The site on this cysteine/serine endopeptidase inhibitor from Streptomyces xanthochromogenes poses a mixed chemical problem. Aromatic and aliphatic side chains lie among acids, bases and exposed backbone, so a binder must cover nonpolar surface without stranding polar groups. All structures and binding effects here come from computation, and none is a laboratory measurement.

Target: MRLARWSGVLTAAVVGLAFGSGTAHADIPIGQPMSGKATYYNDKGYGACGTLIDASSQDLVAVSPAWWTTANPNNDPLCKGISIQVTYQGKTIRIPVRDKCLSCDSTHIDLSQTAFRKFAPLDVGVINGITWKFVK

The starting design is an 85-residue minibinder with a helix and four strands: DEELKEIVREIAEEAVEEVEEELEDEEGIEFLARVQIPNDEPNKIYIDVYAVEDGQFDLAEEYEGDIEVPSDVPMNFRMSIPYIR

Predicted structure:
């Protein structure tokens, strides 16, 4: 048995502070290109949008918490017809947003295994220098 | 692999229990812990704890912590763990 240490913080306490953050936000920047890295996963289960997904067989993407705005992610604007368009080495693919990547900074995308494989061999693990943008 | 899943399950249970203690409110609340360990930071673990009501997720708490990972994995690890009370 390995004891993992929780060094994370229950910062804001669960009290409604987490709910009333007050950051009026952020429209999804449709059409704005961003540069970052891509990783991948192949898990099956319910994604943040509340639908059952299979990242081993379906093209989909998880994006940074920075773009999610609702406490109920199932109803987040990201889950209502938003995709990303990803370009790497001259190849461009459109991929629907279905999930949240908890560890991703704002320009980092976490592709399904099938989507990642279209850009690079799986044993590469991380692709740097991708360009992507939200699209409808 | 199975060993990692068992470790993750234990960590997620602790996270859910902390949320349950803070809420103090209700019996019968379903929780869902969604866990991620990034392949490029494999000593980090991230957990969202959702209260689940009528099939809808409501984010109750976000946790970030440290973990020992047995080996390098070329992809991000993810796991979703339901808790029914």
């Amino acid at each position: 048995m390995r004891l993992a240490r929780w060094s994370g913080v229950l910062t804001a306490a669960v009290v409604g502070l987490a709910f009333g953050s007050g950051t009026a936000h952020a429209d999804i920047p449709i059409g704005q290109p961003m540069s970052g890295k891509a990783t991948y996963y192949n898990d099956k289960g319910y994604g943040a949008c509340g639908t059952l997904i299979d990242a081993s067989s379906q093209d989909l993407v998880a994006v940074s918490p920075a773009w999610w705005t609702t406490a109920n992610p199932n109803n987040d604007p990201l889950c209502k017809g938003i995709s990303i368009q990803v370009t790497y080495q001259g190849k461009t693919i459109r991929i629907p947003v279905r999930d949240k990547c908890l560890s991703c900074d704002s320009t980092h995308i976490d592709l399904s295994q099938t989507a990642f494989r279209k850009f690079a061999p799986l044993d590469v693990g991380v692709i740097n220098g991708i360009t992507w943008k939200f699209v409808k | 692999d199975e060993e990692l899943k068992e470790i993750v399950r234990e960590i997620a249970e602790e996270a859910v229990e902390e949320v349950e203690e803070e809420l103090e409110d209700e019996e019968g609340i379903e929780f869902l812990a969604r866990v991620q360990i990034p392949n490029d930071e494999p000593n980090k673990i991230y957990i969202d704890v959702y209260a689940v009501e009528d099939g809808q997720f409501d984010l109750a708490e976000e946790y970030e912590g440290d973990i020992e990972v047995p080996s390098d994995v070329p992809m991000n690890f993810r796991m979703s763990i339901p808790y029914i009370r």

Mutations are always in the binder, and target residues are marked as such.

The first variant combines A15→S and Q36→V. Helix residue A15 has no stable contact, while Q36, in strand 1, lies against target C101 and L102 and hydrogen-bonds to the backbone of target K100 and L102. In silico, the pair should lower affinity. S15 stays clear, and V36 keeps only the contact with target L102. Valine has no amide to offer the backbone, a likely cost, though the mutations are not separated.

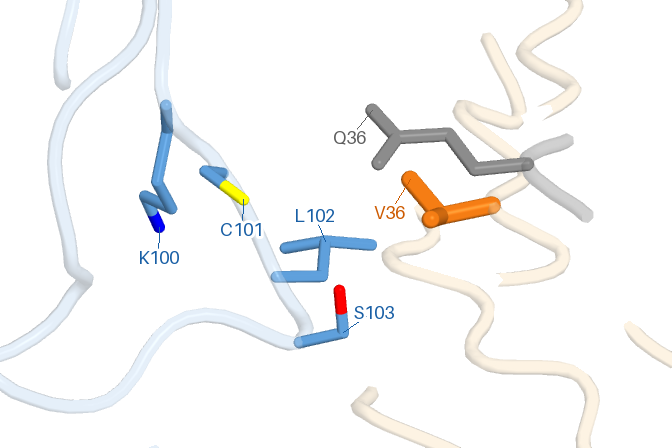
Q36→V beside target K100, C101 and L102, with the old side chain gray, the new one orange and the target blue. Only one of the repeated predictions is pictured each time, with dashes for its possible hydrogen bonds; the discussion ignores those that don't recur across predictions.

E68→D shortens a loop residue that forms a salt bridge with target R2. Predicted binding is, tentatively, unchanged. D68 makes no lasting contact, which suggests the bridge contributes little. The starting design remains the working design.

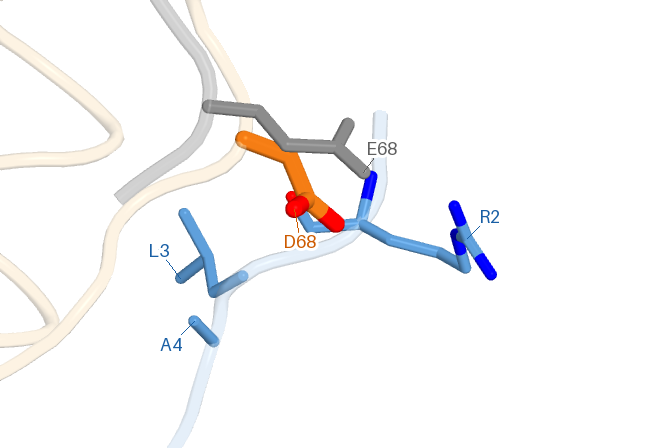
E68→D near target R2, L3 and A4.

N39→V and G65→I come together. Loop residue N39 grazes target T39, G125 and V126, and G65, in strand 3, grazes target S7 and G8. The variant is predicted to underperform the working design badly. It cannot be placed reliably on the target. A branched side chain may not fit where glycine sits, but either mutation could be responsible.

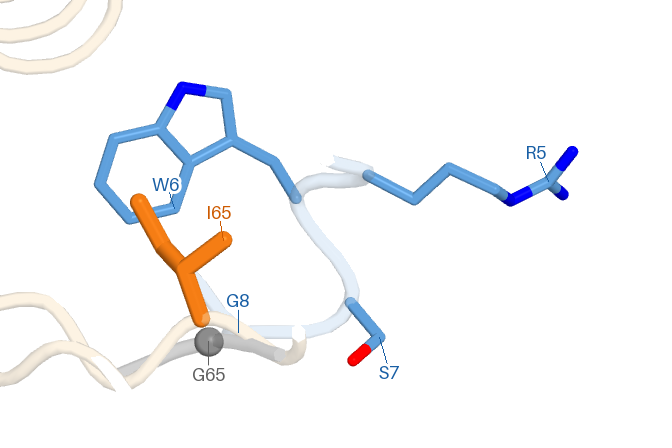
G65→I near target R5 to G8, with the variant laid onto the earlier design's pose.

P74→S replaces a loop proline that brushes target Y40, L122 and G125. The variant is expected to roughly equal the working design and is not kept. S74 still brushes target Y40 and G125, while binder E62 gains target A13 and binder M75 gains target Y41. The proline ring seems dispensable in this pose.

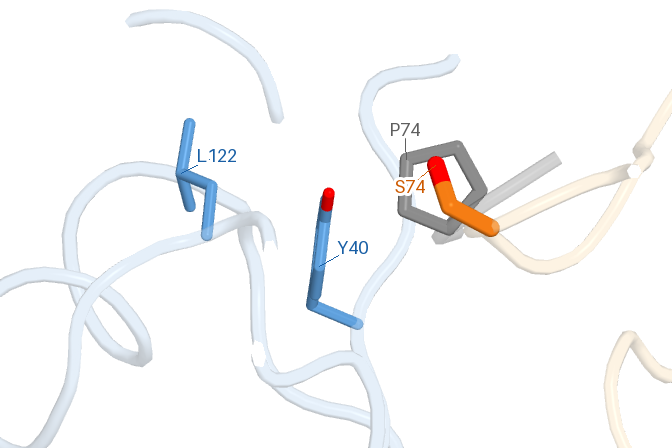
P74→S with target Y40 and L122.

D48→R reverses a charge in strand 2, where the aspartate pairs with target K100 and rests against target L102. Modelled binding deteriorates sharply, and no dependable pose emerges. A long, positive side chain beside that lysine plausibly brings both repulsion and crowding.

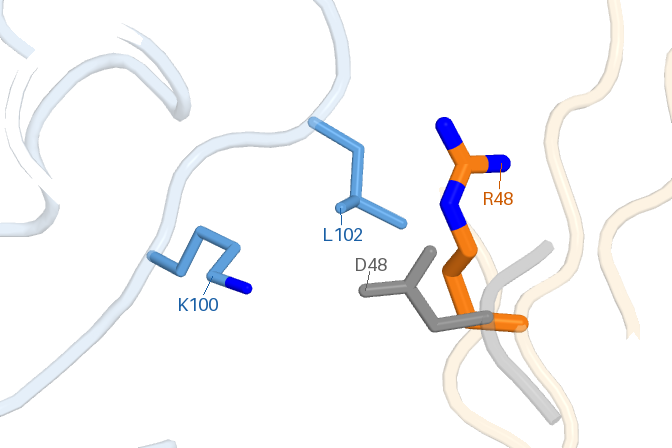
D48→R beside target K100 and L102.

L23→N accompanies R78→Y. Helix residue L23 has no stable contact. R78, in strand 4, lies against target Y41 and D43, forms salt bridges with target D99 and D110, and hydrogen-bonds to the backbone of target K100. The pair leaves a much weaker predicted binder. The pose shifts, and Y78 keeps target Y41 and D43 and hydrogen-bonds to target D110, but the salt bridges go. That loss may matter in this setting, although N23, still off the interface, could also unsettle the helix.

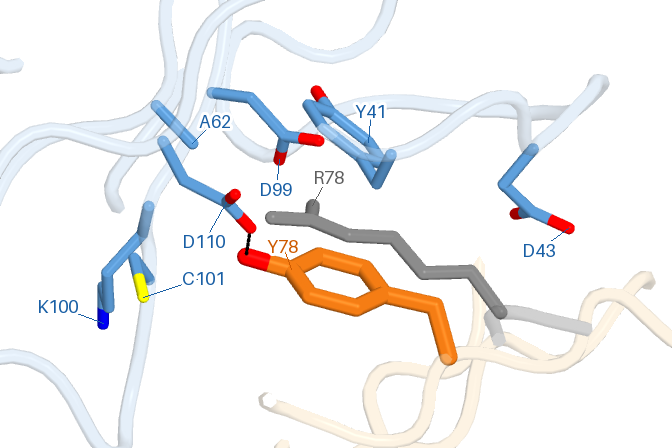
R78→Y among target Y41, D43, D99, K100 and D110.

E14→K changes a helix residue that hydrogen-bonds to target W6. In silico, this should not appreciably alter affinity, and it is not carried forward. K14 has no regular partner, while binder R34 trades contact with target G47 for a salt bridge to target D43. The original hydrogen bond appears expendable.

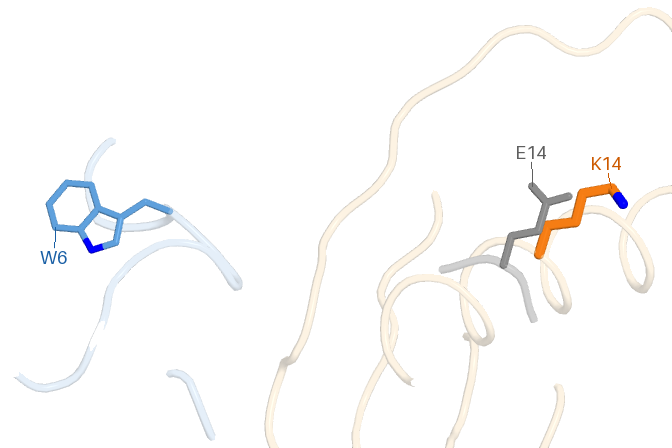
E14→K beside target W6.

L59→F enlarges a strand 3 residue that touches target A71 and shares a backbone hydrogen bond with it. Predicted binding improves, and this becomes the working design. F59 only grazes target A71. Binder R34 moves from target Y46 and G47 to target A48, and binder D48 loses its salt bridge to target K100. These contacts do not explain the gain, but they suggest that bridge is optional.

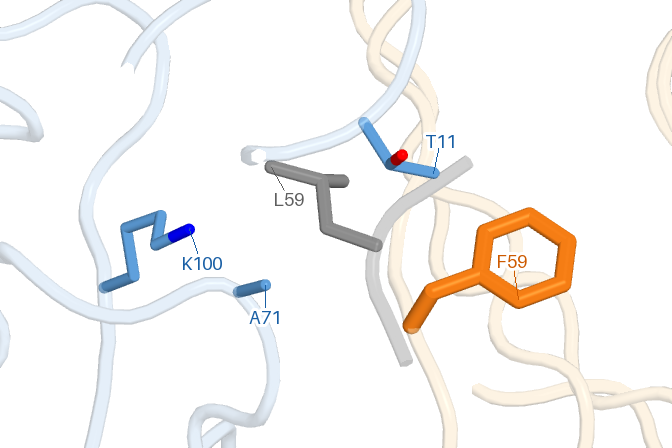
L59→F with target T11, A71 and K100.

I47→Q is paired with G65→N. I47, in strand 2, sits against target W6, and G65 now has no stable contact. The variant is predicted to trail the working design by a wide margin. In a shifted pose, Q47 merely skims target W6 and L102, and N65 skims target R5. An amide is probably a poor substitute for isoleucine against tryptophan, though both unfavorable pairs involving position 65 also remove its glycine.

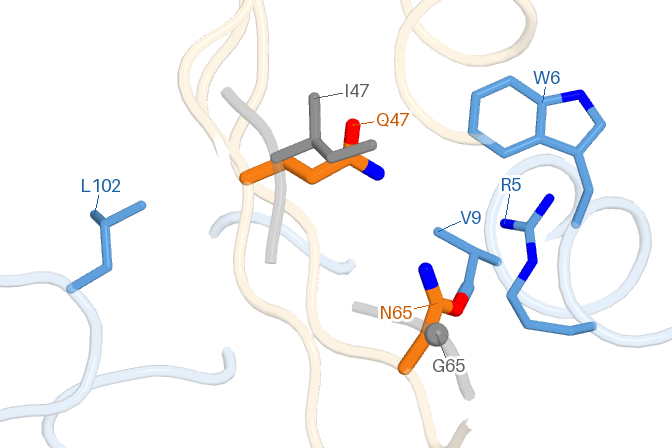
I47→Q and G65→N near target R5, W6, V9 and L102.

R78→F, on its own, removes the arginine that touches target Y41 and D43, bridges to target D99 and D110, and bonds to the backbone of target K100. The variant is expected to fall far short of the working design. No trustworthy pose results. In this background, the ring apparently cannot make up for the lost polar interactions.

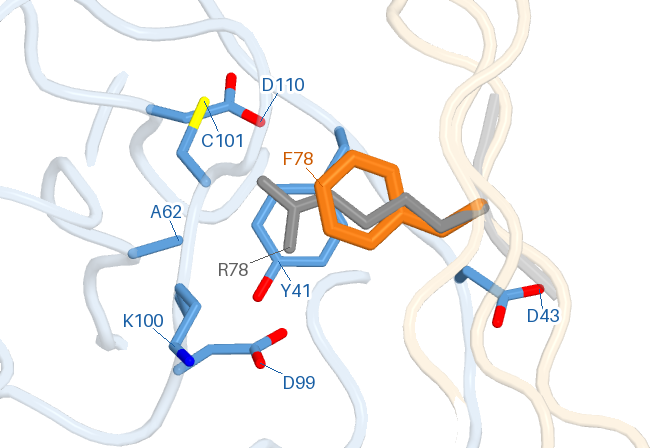
R78→F near target Y41, D43, D99 and D110, with the variant laid onto the earlier design's pose.

L32→F enlarges a strand 1 residue resting against target Y46. Computed binding drops steeply. F32 keeps that contact, but binder R34 leaves target A48 and bonds to the backbone of target Y46, while binder S80 loses its bond there. The larger ring may disturb its neighbors, though the contacts hardly account for so large a drop.

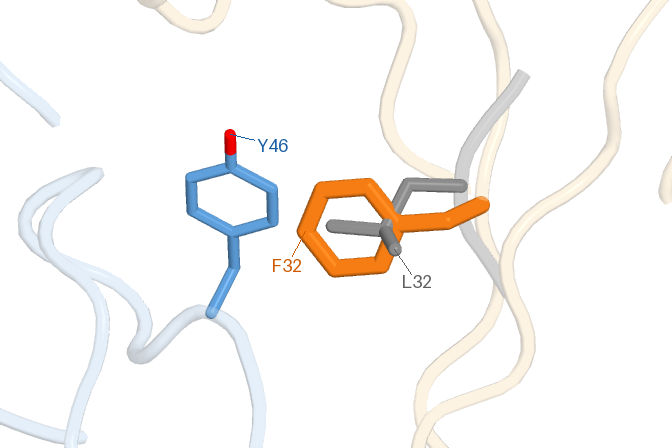
L32→F against target Y46.

M75→Q makes a loop residue more polar where it covers target Y40, Y41 and N42. The result is a stronger predicted binder, and it joins F59 in the working design. Q75 retains target Y40 and N42. As the pose shifts, binder P74 reaches target D123, and binder I47 and Y63 leave target W6. Glutamine may suit this partly polar surface while offering similar reach, although no new hydrogen bond shows this.

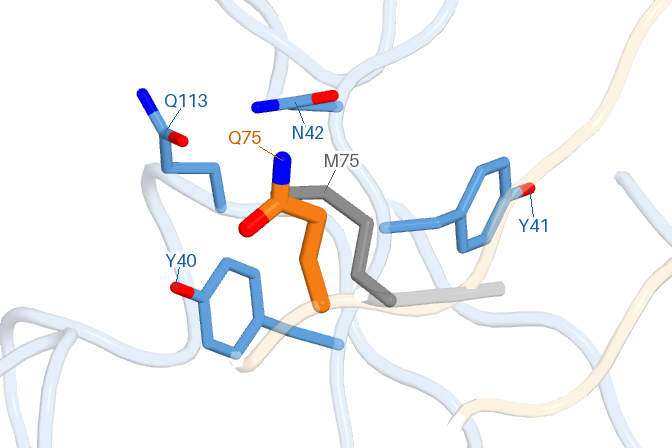
M75→Q with target Y40, Y41 and N42.

E62→L replaces a strand 3 glutamate lying against target L102. In silico, this should lower affinity greatly. L62 keeps the contact, but the pose moves, costing binder F59 its backbone bond to target A71, binder R34 its contact with target A48, and binder P74 its contact with target D123. The binder's D48 regains its salt bridge to target K100, to no avail. Added hydrophobicity seems not to repay the rearrangement.

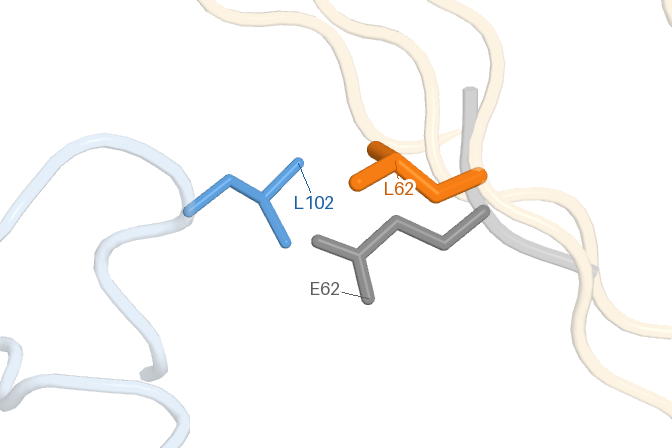
E62→L beside target L102.

L23→E comes with Q36→S. L23 remains off the interface, while Q36 touches target L102 and bonds to the backbone of target K100 and L102. Predicted binding is heavily reduced. E23 finds no partner, and S36 only skims target L102. Serine, like valine, is probably too short to replace the glutamine's bonds, but a charge at position 23 may also harm the fold.

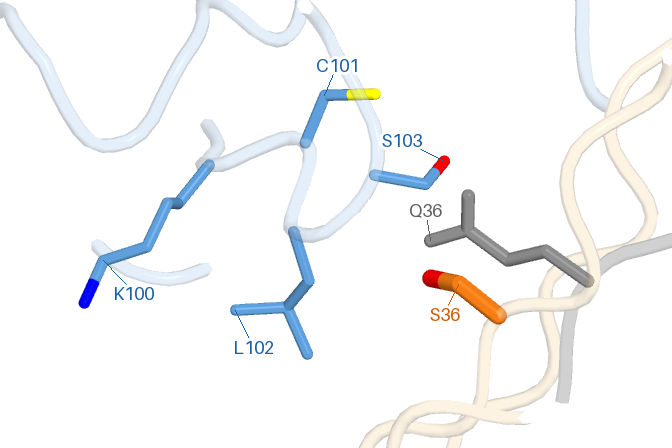
Q36→S beside target K100 to S103.

F77→L shrinks a strand 4 residue that just reaches target D43. The variant is predicted to perform far below the working design. L77 has no stable contact, the pose shifts, and binder R78 loses its bridge to target D99, while the helix gains contacts with target W6. The phenylalanine may support the binder's own shape, positioning the residues that meet the target.

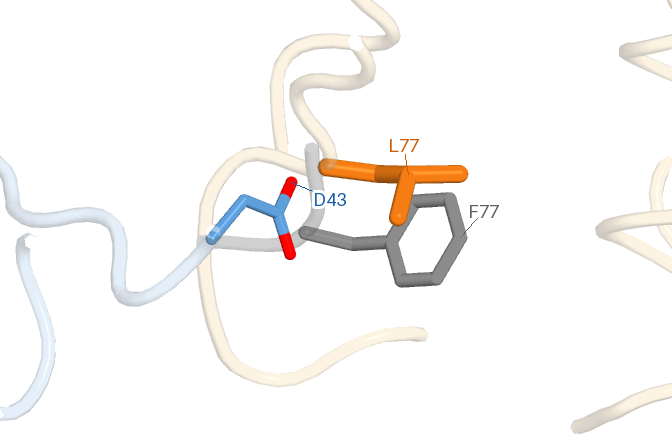
F77→L near target D43.

E61→K is combined with R78→F. E61, in strand 3, has no stable contact at this point. R78 holds its earlier partners, including target D99 and D110, and also shares a backbone bond with target D43. The variant is expected to surpass the working design and replaces it. K61 grazes target A12. F78 gives up the salt bridges, keeps the backbone bond to target D43, and spreads across target Y41, D43, K44 and G45. The ring may now find enough surface to compensate. Since R78→F alone fared badly before, the difference could come from K61, Q75 with its shifted pose, or both.

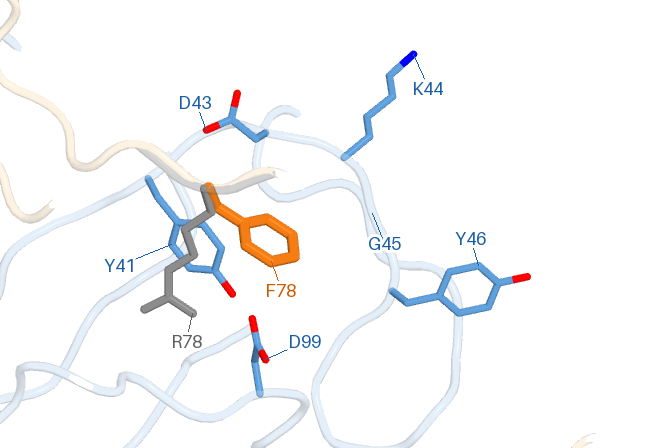
R78→F with target Y41, D43, K44 and G45, with the old binder laid onto the new pose.

I7→E is paired with E64→K. Helix residue I7 touches target A4, and E64, in strand 3, shares a backbone bond with target T11. Modelled binding deteriorates severely. Neither new residue holds a contact, and in the shifted pose binder L32 leaves target Y46. Charging a nonpolar contact and disturbing the strand pairing are both plausible causes.

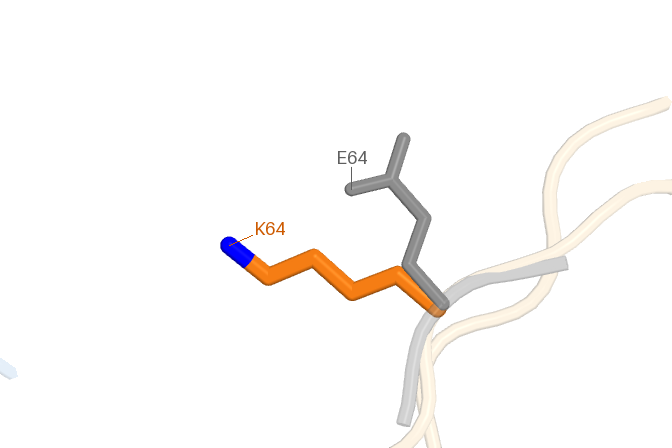
E64→K, with the old binder laid onto the new pose and no target residue close enough to draw.

D58→F puts a ring at a strand 3 position with no stable contact. This leaves a far weaker predicted binder. F58 reaches target N72, but the pose moves, and binder Q36 and F78 lose their bonds to the backbone of target K100 and D43, respectively. The new contact seems to cost more than it gives.

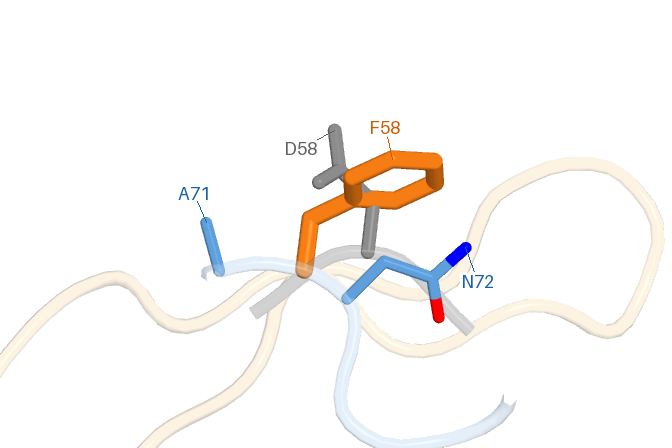
D58→F near target A71 and N72.

The best design carries L59→F, E61→K, M75→Q and R78→F, and is predicted to bind far better than the start, with a confidently modelled interface: DEELKEIVREIAEEAVEEVEEELEDEEGIEFLARVQIPNDEPNKIYIDVYAVEDGQFDFAKEYEGDIEVPSDVPQNFFMSIPYIR

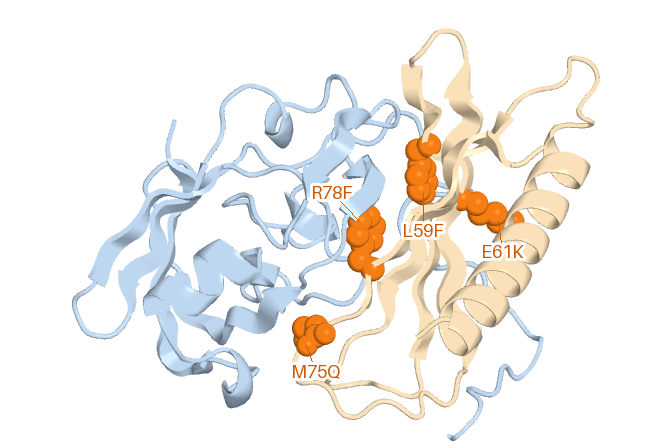
The final complex, with the target pale blue, the binder pale orange and the changed side chains as orange spheres.

The predictions favor a binder that satisfies this target's exposed backbone. Binder E62, E64, D66 and E68 pair backbone to backbone with target A13, T11, S7 and R5. The long amide of binder Q36 reaches the backbone of target K100 and L102, and binder N76 bonds to target T39, Y40 and D110. Binder R34 supplies a positive charge for target D99, while binder F57 covers target G50, P73 and N74. N76, R34 and F57 are never mutated, so their roles rest on the model alone.

Among the tested positions, the predictions favor leucine at 32, phenylalanine at 59 and 77, and glutamine at 75. Phenylalanine at 78 is favored only alongside K61 and Q75. They argue against arginine at 48, leucine at 62 and phenylalanine at 58. Less certainly, since the mutations are paired, they argue against shortening Q36, replacing G65 or E64, or making I7, L23 or I47 polar. The contacts from binder E68 to target R2 and from binder D48 to target K100 appear optional, and a new contact is seldom favored when it displaces the rest of the interface.